A phenylalanine on a loop of SH3 domain-binding glutamic acid-rich-like protein sits where both chains of a designed antibody Fv meet this target. The structures and binding effects described here are all computed, not measured.

Target sequence: MVIRVFIASSSGFVAIKKKQQDVVRFLEANKIEFEEVDITMSEEQRQWMYKNVPPEKKPAQGNPLPPQIFNGDRYCGDYDSFFESKESNTVFSFLGLKPRLTSKVGKSYLILV

Starting design: VH: EVQLVESGGGLVQPGRSLRLSCTASGFTFSKYIMDWVRQAPGKGLEWVAEIEGNTPVHHTEYAESVKGRFTISRDDSKSIVYLQMNSLRTEDTALYYCTRLIERLYDPLIFAYMDVWGKGTTVTVSS VL: DIQMTQSPSSVSASVGDRVTITCRASQSISIGLNWYQQKPGKAPKLLIYKADSLQSGVPSRFSGSGSGTDFTLTISSLQPEDFASYFCQQGVKDPFTFGGGTKVEME

Predicted starting complex, target first:
């Protein structure tokens, strides 16, 4: 199964662009296989994201904001959940991936990008 | 009741600094994006700065006219957003409003609007 | 940046009149247009978001329409408390930009 990061390439909001980039750069730096799913370019993928984000993660009005992270069809979380998983050194569990041996350079998992 | 109350305005000379504060109440402050918008005397509205909520690292954005001179920050434990204004110019003279920004994905586009405004605090930059 | 052009800059009207204010964006903003009311000496107040959605507590005599680049705010029957300035604002792209405003004043 492949990690999927739902993004909106046409977003005019710098904060959203930065969050999307932070997720993508983290996955790249840690050599985690993933694909970007651009909800701007596909109504089908946009509707799939809306349907598959858990009800408790949906806002009272509108739809969940990108980025949204899945492993195959399993929901992993939004940017805030992703960030918290990095802070608690649980990011591979968050992504539904097997743990890796941690680097002991500076004794920090977040050697990070 | 949701409220935003600004303070810290005043009369200052060009080149000086001021710090504005905006105290929020009636909502979960830490979850919301907060903006500053200004209105020069007899003029329209100009967006100034934005700080993201609901994240340990708060992203900030600035209008080009204030970039490098102004800094927006927040203290979620006190429910306060700040605007540090350095190297003030006469064109910064305005009534400064604190606003709560709502950002939503309304298919197919992401939209934002300012649903709560404070009463504003006046900054006058004059020799 | 997206420039917002608002017209007219002012309108003189009487209680009971139908008032229409227009707003034009320099590029398409889809339905991402908001309207604010500002009474003299007061802060702006959100009236309409997403082109046509009334904010809670806003009277039904206010309505919005449009998409793309051309938008209107309509007050179907002007009331005494409606004499104010009105601003449109695009909410789709940083930096957020406002129209120059329309002052609705008593004839």
């Amino acid at each position: 199964m492949v990690i999927r990061v739902f993004i909106a390439s046409s977003s005019g909001f710098v904060a959203i662009k930065k969050k999307q980039q932070d997720v993508v750069r983290f996955l790249e730096a840690n050599k985690i296989e993933f694909e970007e799913v651009d909800i701007t370019m596909s109504e089908e993928q946009r509707q799939w994201m809306y349907k598959n984000v858990p009800p408790e993660k949906k806002p009272a009005q509108g739809n969940p904001l990108p980025p949204q992270i899945f492993n195959g069809d399993r929901y992993c979380g939004d940017y805030d959940s992703f960030f918290e998983s990095k802070e608690s050194n649980t990011v591979f569990s968050f992504l539904g991936l097997k743990p890796r041996l941690t680097s002991k350079v500076g004794k920090s998992y977040l050697i990070l990008v | 009741e949701v409220q935003l109350v600004e303070s810290g305005g005043g009369l200052v000379q060009p080149g000086r600094s001021l710090r504005l504060s905006c105290t929020a109440s009636g909502f979960t402050f830490s979850k919301y994006i907060m903006d500053w918008v200004r209105q020069a005397p007899g003029k329209g509205l100009e967006w100034v700065a934005e700080i993201e909520g609901n994240t340990p690292v708060h992203h900030t954005e600035y209008a080009e006219s204030v970039k490098g001179r102004f800094t927006i920050s927040r203290d979620d434990s006190k429910s306060i957003v700040y605007l540090q204004m350095n190297s003030l110019r006469t064109e910064d003279t305005a009534l400064y409003y604190c606003t709560r920004l709502i950002e939503r994905l309304y298919d197919p586009l992401i939209f934002a609007y300012m649903d709560v405004w404070g009463k504003g605090t006046t900054v006058t930059v004059s020799s | 940046d997206i420039q917002m052009t608002q017209s007219p800059s002012s309108v003189s009207a009487s209680v009971g009149d139908r008032v229409t204010i227009t707003c034009r964006a320099s590029q398409s903003i889809s339905i991402g247009l908001n309207w604010y009311q500002q009474k003299p000496g007061k802060a702006p107040k959100l009236l309409i978001y997403k082109a046509d959605s009334l904010q809670s507590g806003v009277p039904s005599r206010f309505s919005g329409s449009g998409s793309g680049t051309d938008f209107t705010l309509t007050i179907s029957s002007l009331q005494p408390e409606d004499f104010a300035s009105y601003f449109c604002q695009q909410g789709v792209k940083d930096p957020f930009t406002f129209g120059g405003g329309t002052k609705v004043e008593m004839e």

Antibody residues carry H: or L: for the heavy or light chain, target residues have no prefix, and numbering is sequential along each chain. That phenylalanine is Phe13. Each mutant is compared with the template, the best design so far.

## Alanine at H:108

Modeling suggests that, with alanine in place of H:Pro108, the binder gains a great deal of affinity. The proline, in CDR-H3, only grazes the helix residue Arg46, whereas alanine packs against it.

Nearby, H:Leu105 reaches Leu65, while H:Asp107 gives up its packing on Arg46 and Tyr50 and now hydrogen-bonds to Tyr50 through its backbone. Removing the rigid proline ring may let the loop settle more comfortably. This mutant becomes the template.

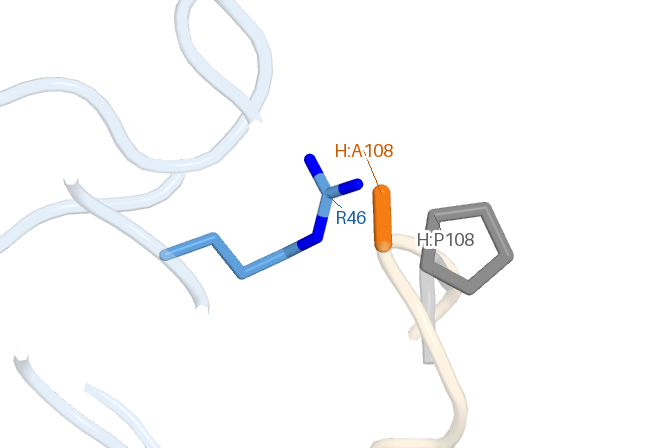
Alanine in place of H:Pro108 beside Arg46, with the old side chain gray, the new one orange and the target blue. In every panel, a dashed line is a polar contact in that particular model; some don't hold up in repeat predictions, and the text doesn't count them.

## Serine at H:105

With serine in place of H:Leu105, the modeled interface is plausibly far less stable. Leucine rests against Tyr50, Asn63 and Leu65, and its backbone hydrogen-bonds to Asn63. The mutant yields no reliable bound structure, so we can only infer that small, polar serine cannot replace that packing. Leucine stays.

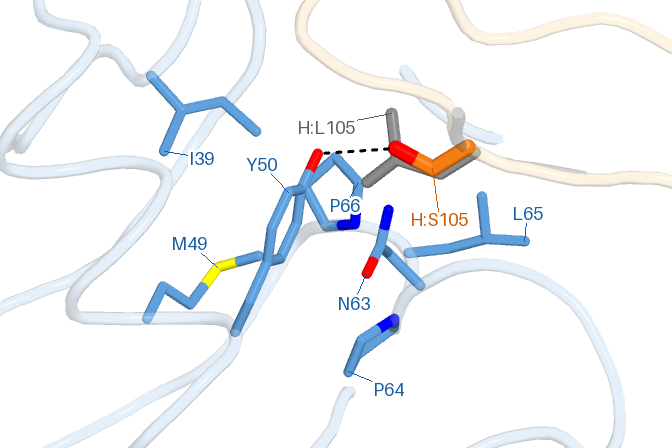
Serine in place of H:Leu105, with neighbors including Tyr50, Asn63 and Leu65.

## Valine at H:103

With valine in place of H:Glu103, the predicted complex seems more tightly bound. Both side chains lie against Phe13 and Leu65, so the difference is probably chemical: these greasy partners should suit valine better than a carboxylate that prefers water. The swap is carried forward.

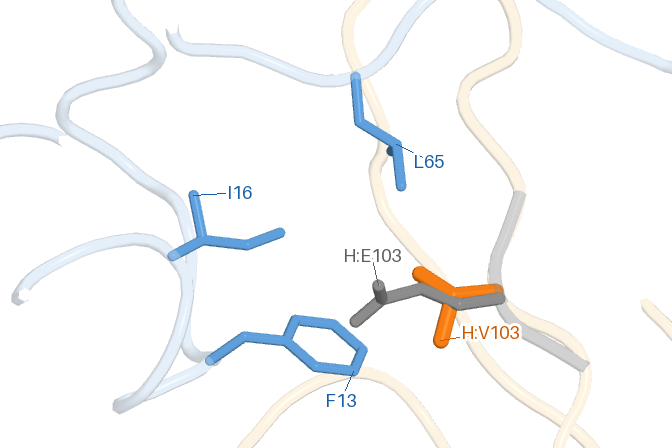
Valine in place of H:Glu103, near Phe13, Ile16 and Leu65.

## Methionines at H:110 and H:111

On this prediction, methionine in place of both H:Ile110 and H:Phe111 would make binding weaker. H:Met110 keeps isoleucine's contacts with Phe13, Ile16, Leu65 and Pro66 and adds Ser11, while either residue at H:111 only brushes Phe13.

Other contacts appear too, including hydrogen bonds to Gln47 and Gln61, so the contacts do not explain the decline. Flexible methionines may cost more to hold still, but neither swap can be blamed alone. Both are dropped.

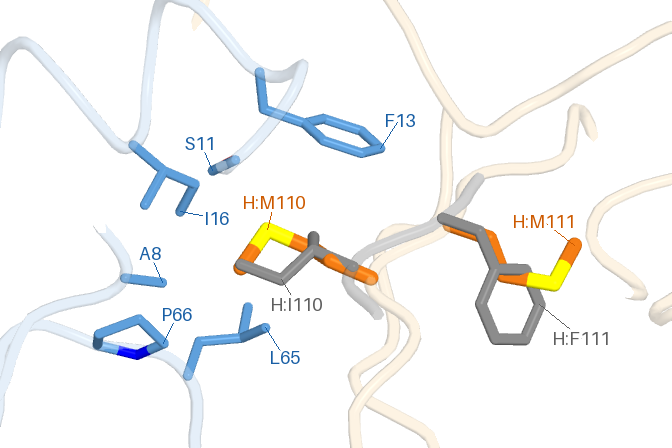
Methionines in place of H:Ile110 and H:Phe111, with neighbors including Phe13, Ile16, Leu65 and Pro66.

## Isoleucine at L:96

Predicted binding with isoleucine in place of L:Phe96 is about the same. The CDR-L3 ring leans on Phe13, whereas isoleucine finds no lasting contact. H:Val103 also loses touch with Phe13, but L:Asp94 now packs there, perhaps compensating. The template is unchanged.

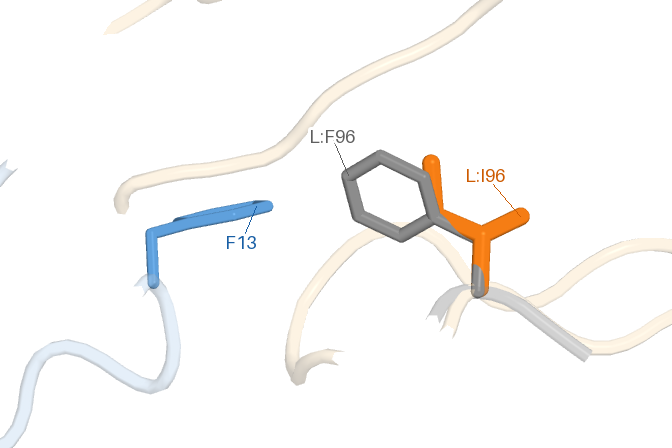
Isoleucine in place of L:Phe96, near Phe13.

## Aspartate at H:105, tyrosine at L:96

Modeling suggests that aspartate in place of H:Leu105, together with tyrosine in place of L:Phe96, costs the binder much of its affinity. Aspartate keeps the backbone bonds to Asn63 and hydrogen-bonds to Tyr50, but loses the packing that leucine has in this template against Ile39 and Leu65. Tyrosine still meets Phe13, and a salt bridge from H:Glu61 to Lys18 disappears.

A charge in a largely nonpolar pocket is a likely culprit, though the paired swaps leave that unproven. Neither is kept.

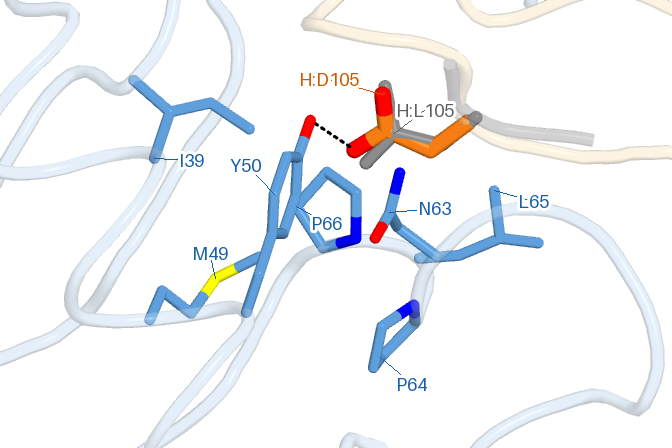
Aspartate in place of H:Leu105, with neighbors including Ile39, Tyr50, Asn63 and Leu65.

## Phenylalanine at L:92

With phenylalanine in place of L:Val92, the computed interface is plausibly less stable. Both residues merely skim Gly12 and Phe13. Elsewhere, H:Val103 loses Phe13 and H:Leu105 loses Leu65, while H:Arg104 shifts from Gln61 to Pro59 and L:Tyr49 gains a hydrogen bond to Gln61. The larger ring may nudge CDR-H3 off its nonpolar partners. Valine stays.

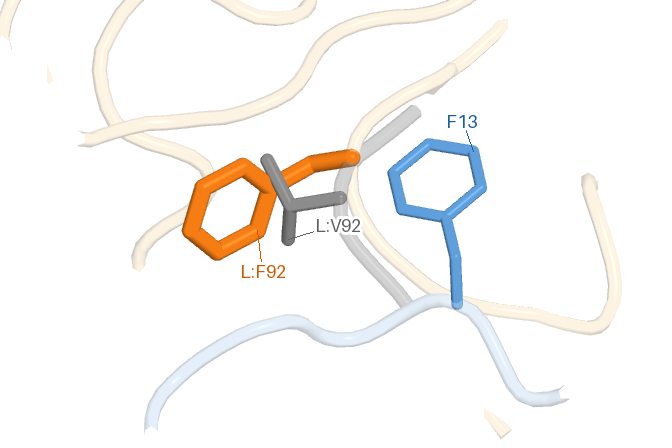
Phenylalanine in place of L:Val92, near Phe13.

## Asparagine at H:33, valine at H:56

With asparagine in place of H:Ile33 and valine in place of H:Pro56, the modeled complex seems more tightly bound. H:33, in CDR-H1, has no persistent target contact before or after. In CDR-H2, valine keeps proline's contact with Phe83 and adds both packing and a backbone hydrogen bond to Asp80. Its neighbor H:Thr55 gains hydrogen bonds to Lys19 and Asp80, although H:Glu61 loses its salt bridge to Lys18.

Unlike proline, valine has a backbone NH to donate, which could explain the gain, but H:Asn33 may contribute indirectly. Both swaps enter the template.

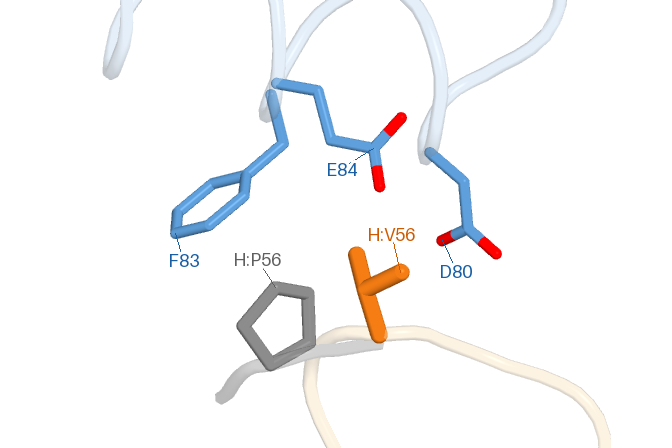
Valine in place of H:Pro56, beside Asp80, Phe83 and Glu84.

## Glycine at H:105, tryptophan at L:92

On this prediction, glycine in place of H:Leu105 plus tryptophan in place of L:Val92 would make binding far weaker. Glycine loses leucine's packing and the backbone bonds to Asn63, and tryptophan only grazes Ser10, Gly12 and Phe13. H:Ala108 picks up Thr40, but H:Val103 lets go of Leu65.

An emptied pocket and a floppier loop would fit this result, though added bulk at L:92 may also hurt. The template stands.

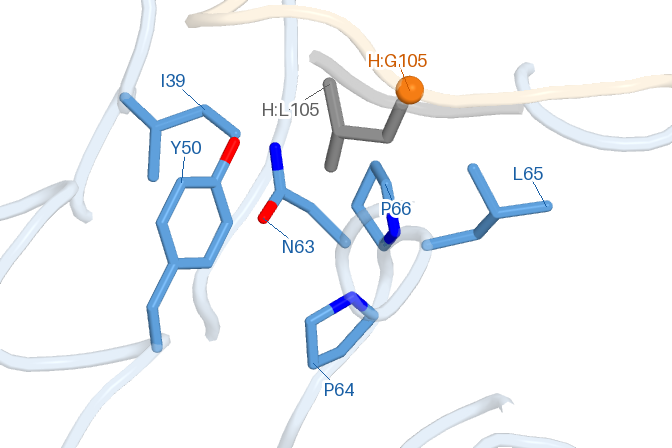
Glycine in place of H:Leu105, with neighbors including Ile39, Tyr50, Asn63 and Leu65.

## Aspartate at H:54

Binding with aspartate in place of H:Asn54 is expected to be about the same. Either residue makes only glancing contact with Asp80, so the new negative charge is probably too peripheral for repulsion to matter. Asparagine stays.

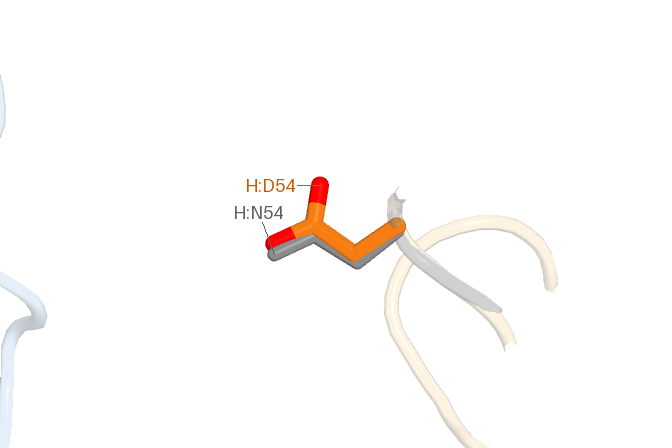
Aspartate in place of H:Asn54, with no target residue close enough to be drawn.

## Alanine at H:103

Modeling suggests that, with alanine in place of H:Val103, the binder loses affinity. Valine packs against Phe13 and Leu65, while alanine scarcely reaches Phe13 and misses Leu65. Taken with the glutamate comparison, this implies that the position needs some bulk as well as nonpolar character. The template keeps valine.

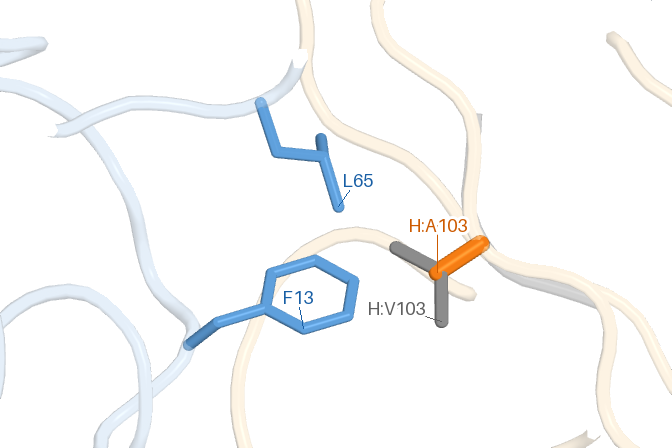
Alanine in place of H:Val103, near Phe13 and Leu65.

## Methionine at H:104

With methionine in place of H:Arg104, the predicted interface is plausibly about as stable as before. Arginine lies along Gln61, and methionine does the same while also touching Gly62. A long side chain seems to serve here with or without a charge. The swap is not adopted.

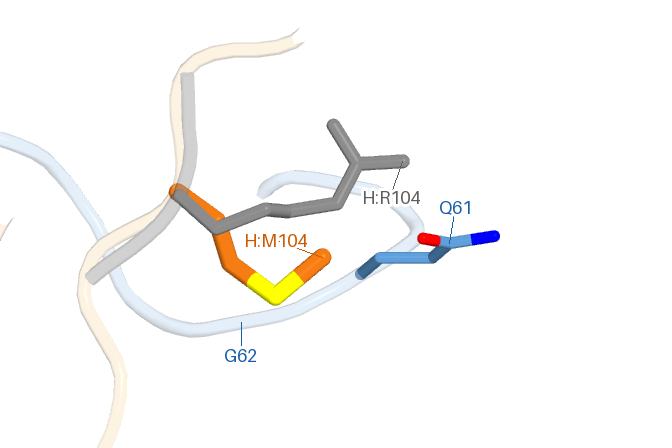
Methionine in place of H:Arg104, beside Gln61 and Gly62.

## Tyrosine at H:59

With tyrosine in place of H:His59, the computed complex seems about as tightly bound. Both rings sit against the helix at Ala15 and Lys18. Tyrosine also reaches Lys19, and H:Glu61 regains its salt bridge to Lys18, yet these additions bring no clear benefit. Histidine stays.

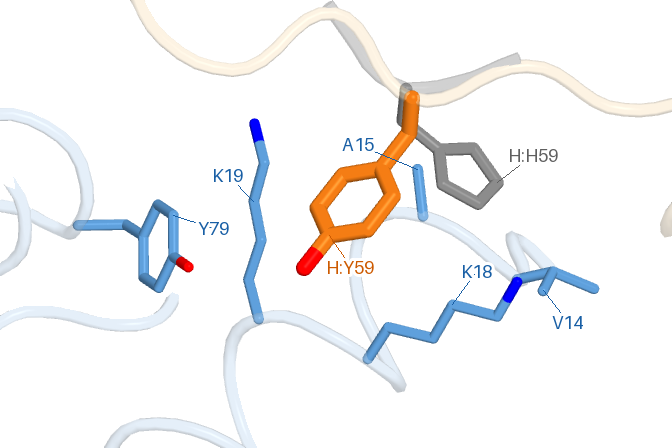
Tyrosine in place of H:His59, with neighbors including Ala15, Lys18 and Lys19.

## Tyrosine at H:105

On this prediction, tyrosine in place of H:Leu105 would make binding weaker. The ring still packs against Ile39, Asn63 and Leu65, but trades Tyr50 for Arg46 and Pro66 and keeps only part of the hydrogen bonding to Asn63. Hydrogen bonds from H:Asp107 to Tyr50 and H:Thr55 to Lys19 go too, as does H:Arg104's contact with Gln61. Tyrosine appears to supply bulk in a less suitable shape, and leucine is retained.

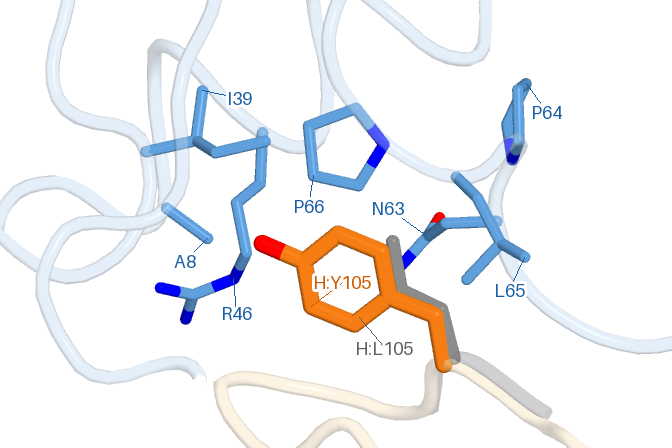
Tyrosine in place of H:Leu105, with neighbors including Ile39, Arg46, Asn63, Leu65 and Pro66.

## What this target wants

The best design combines H:Asn33, H:Val56, H:Val103 and H:Ala108. It has a confidently modeled interface and is predicted to bind far better than the start.

Final design: VH: EVQLVESGGGLVQPGRSLRLSCTASGFTFSKYNMDWVRQAPGKGLEWVAEIEGNTVVHHTEYAESVKGRFTISRDDSKSIVYLQMNSLRTEDTALYYCTRLIVRLYDALIFAYMDVWGKGTTVTVSS VL: DIQMTQSPSSVSASVGDRVTITCRASQSISIGLNWYQQKPGKAPKLLIYKADSLQSGVPSRFSGSGSGTDFTLTISSLQPEDFASYFCQQGVKDPFTFGGGTKVEME

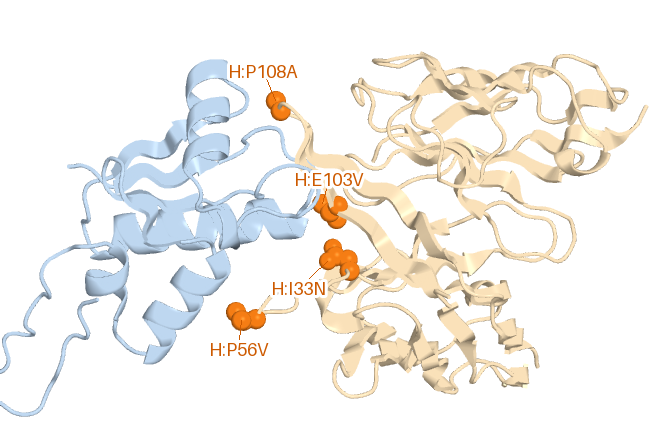
The final complex, with the target pale blue, the binder pale orange and side chains that differ from the start as orange spheres.

The predictions favor a CDR-H3 with medium-sized, branched, nonpolar side chains. Leucine at H:105 fits among Ile39, Tyr50 and Leu65 while its backbone bonds to Asn63. Valine at H:103 and isoleucine at H:110 cover Phe13 and Leu65, and alanine is preferred to proline at H:108, beside Arg46.

Around that core, the favored design has H:Thr55 and H:Val56 hydrogen-bonding to Asp80, with the valine assessed only alongside H:Asn33. H:Glu52 pairs with Lys19 and L:Asp94 holds the backbone of Gly12 and Val14, though neither position is varied. H:54, H:59, H:104 and L:96 each tolerate the single swap tried.

The predictions argue against small, charged or aromatic replacements at H:105, glutamate or alanine at H:103, paired methionines at H:110 and H:111, and large rings at L:92. On this surface, they favor a well-matched shape over simply adding contacts.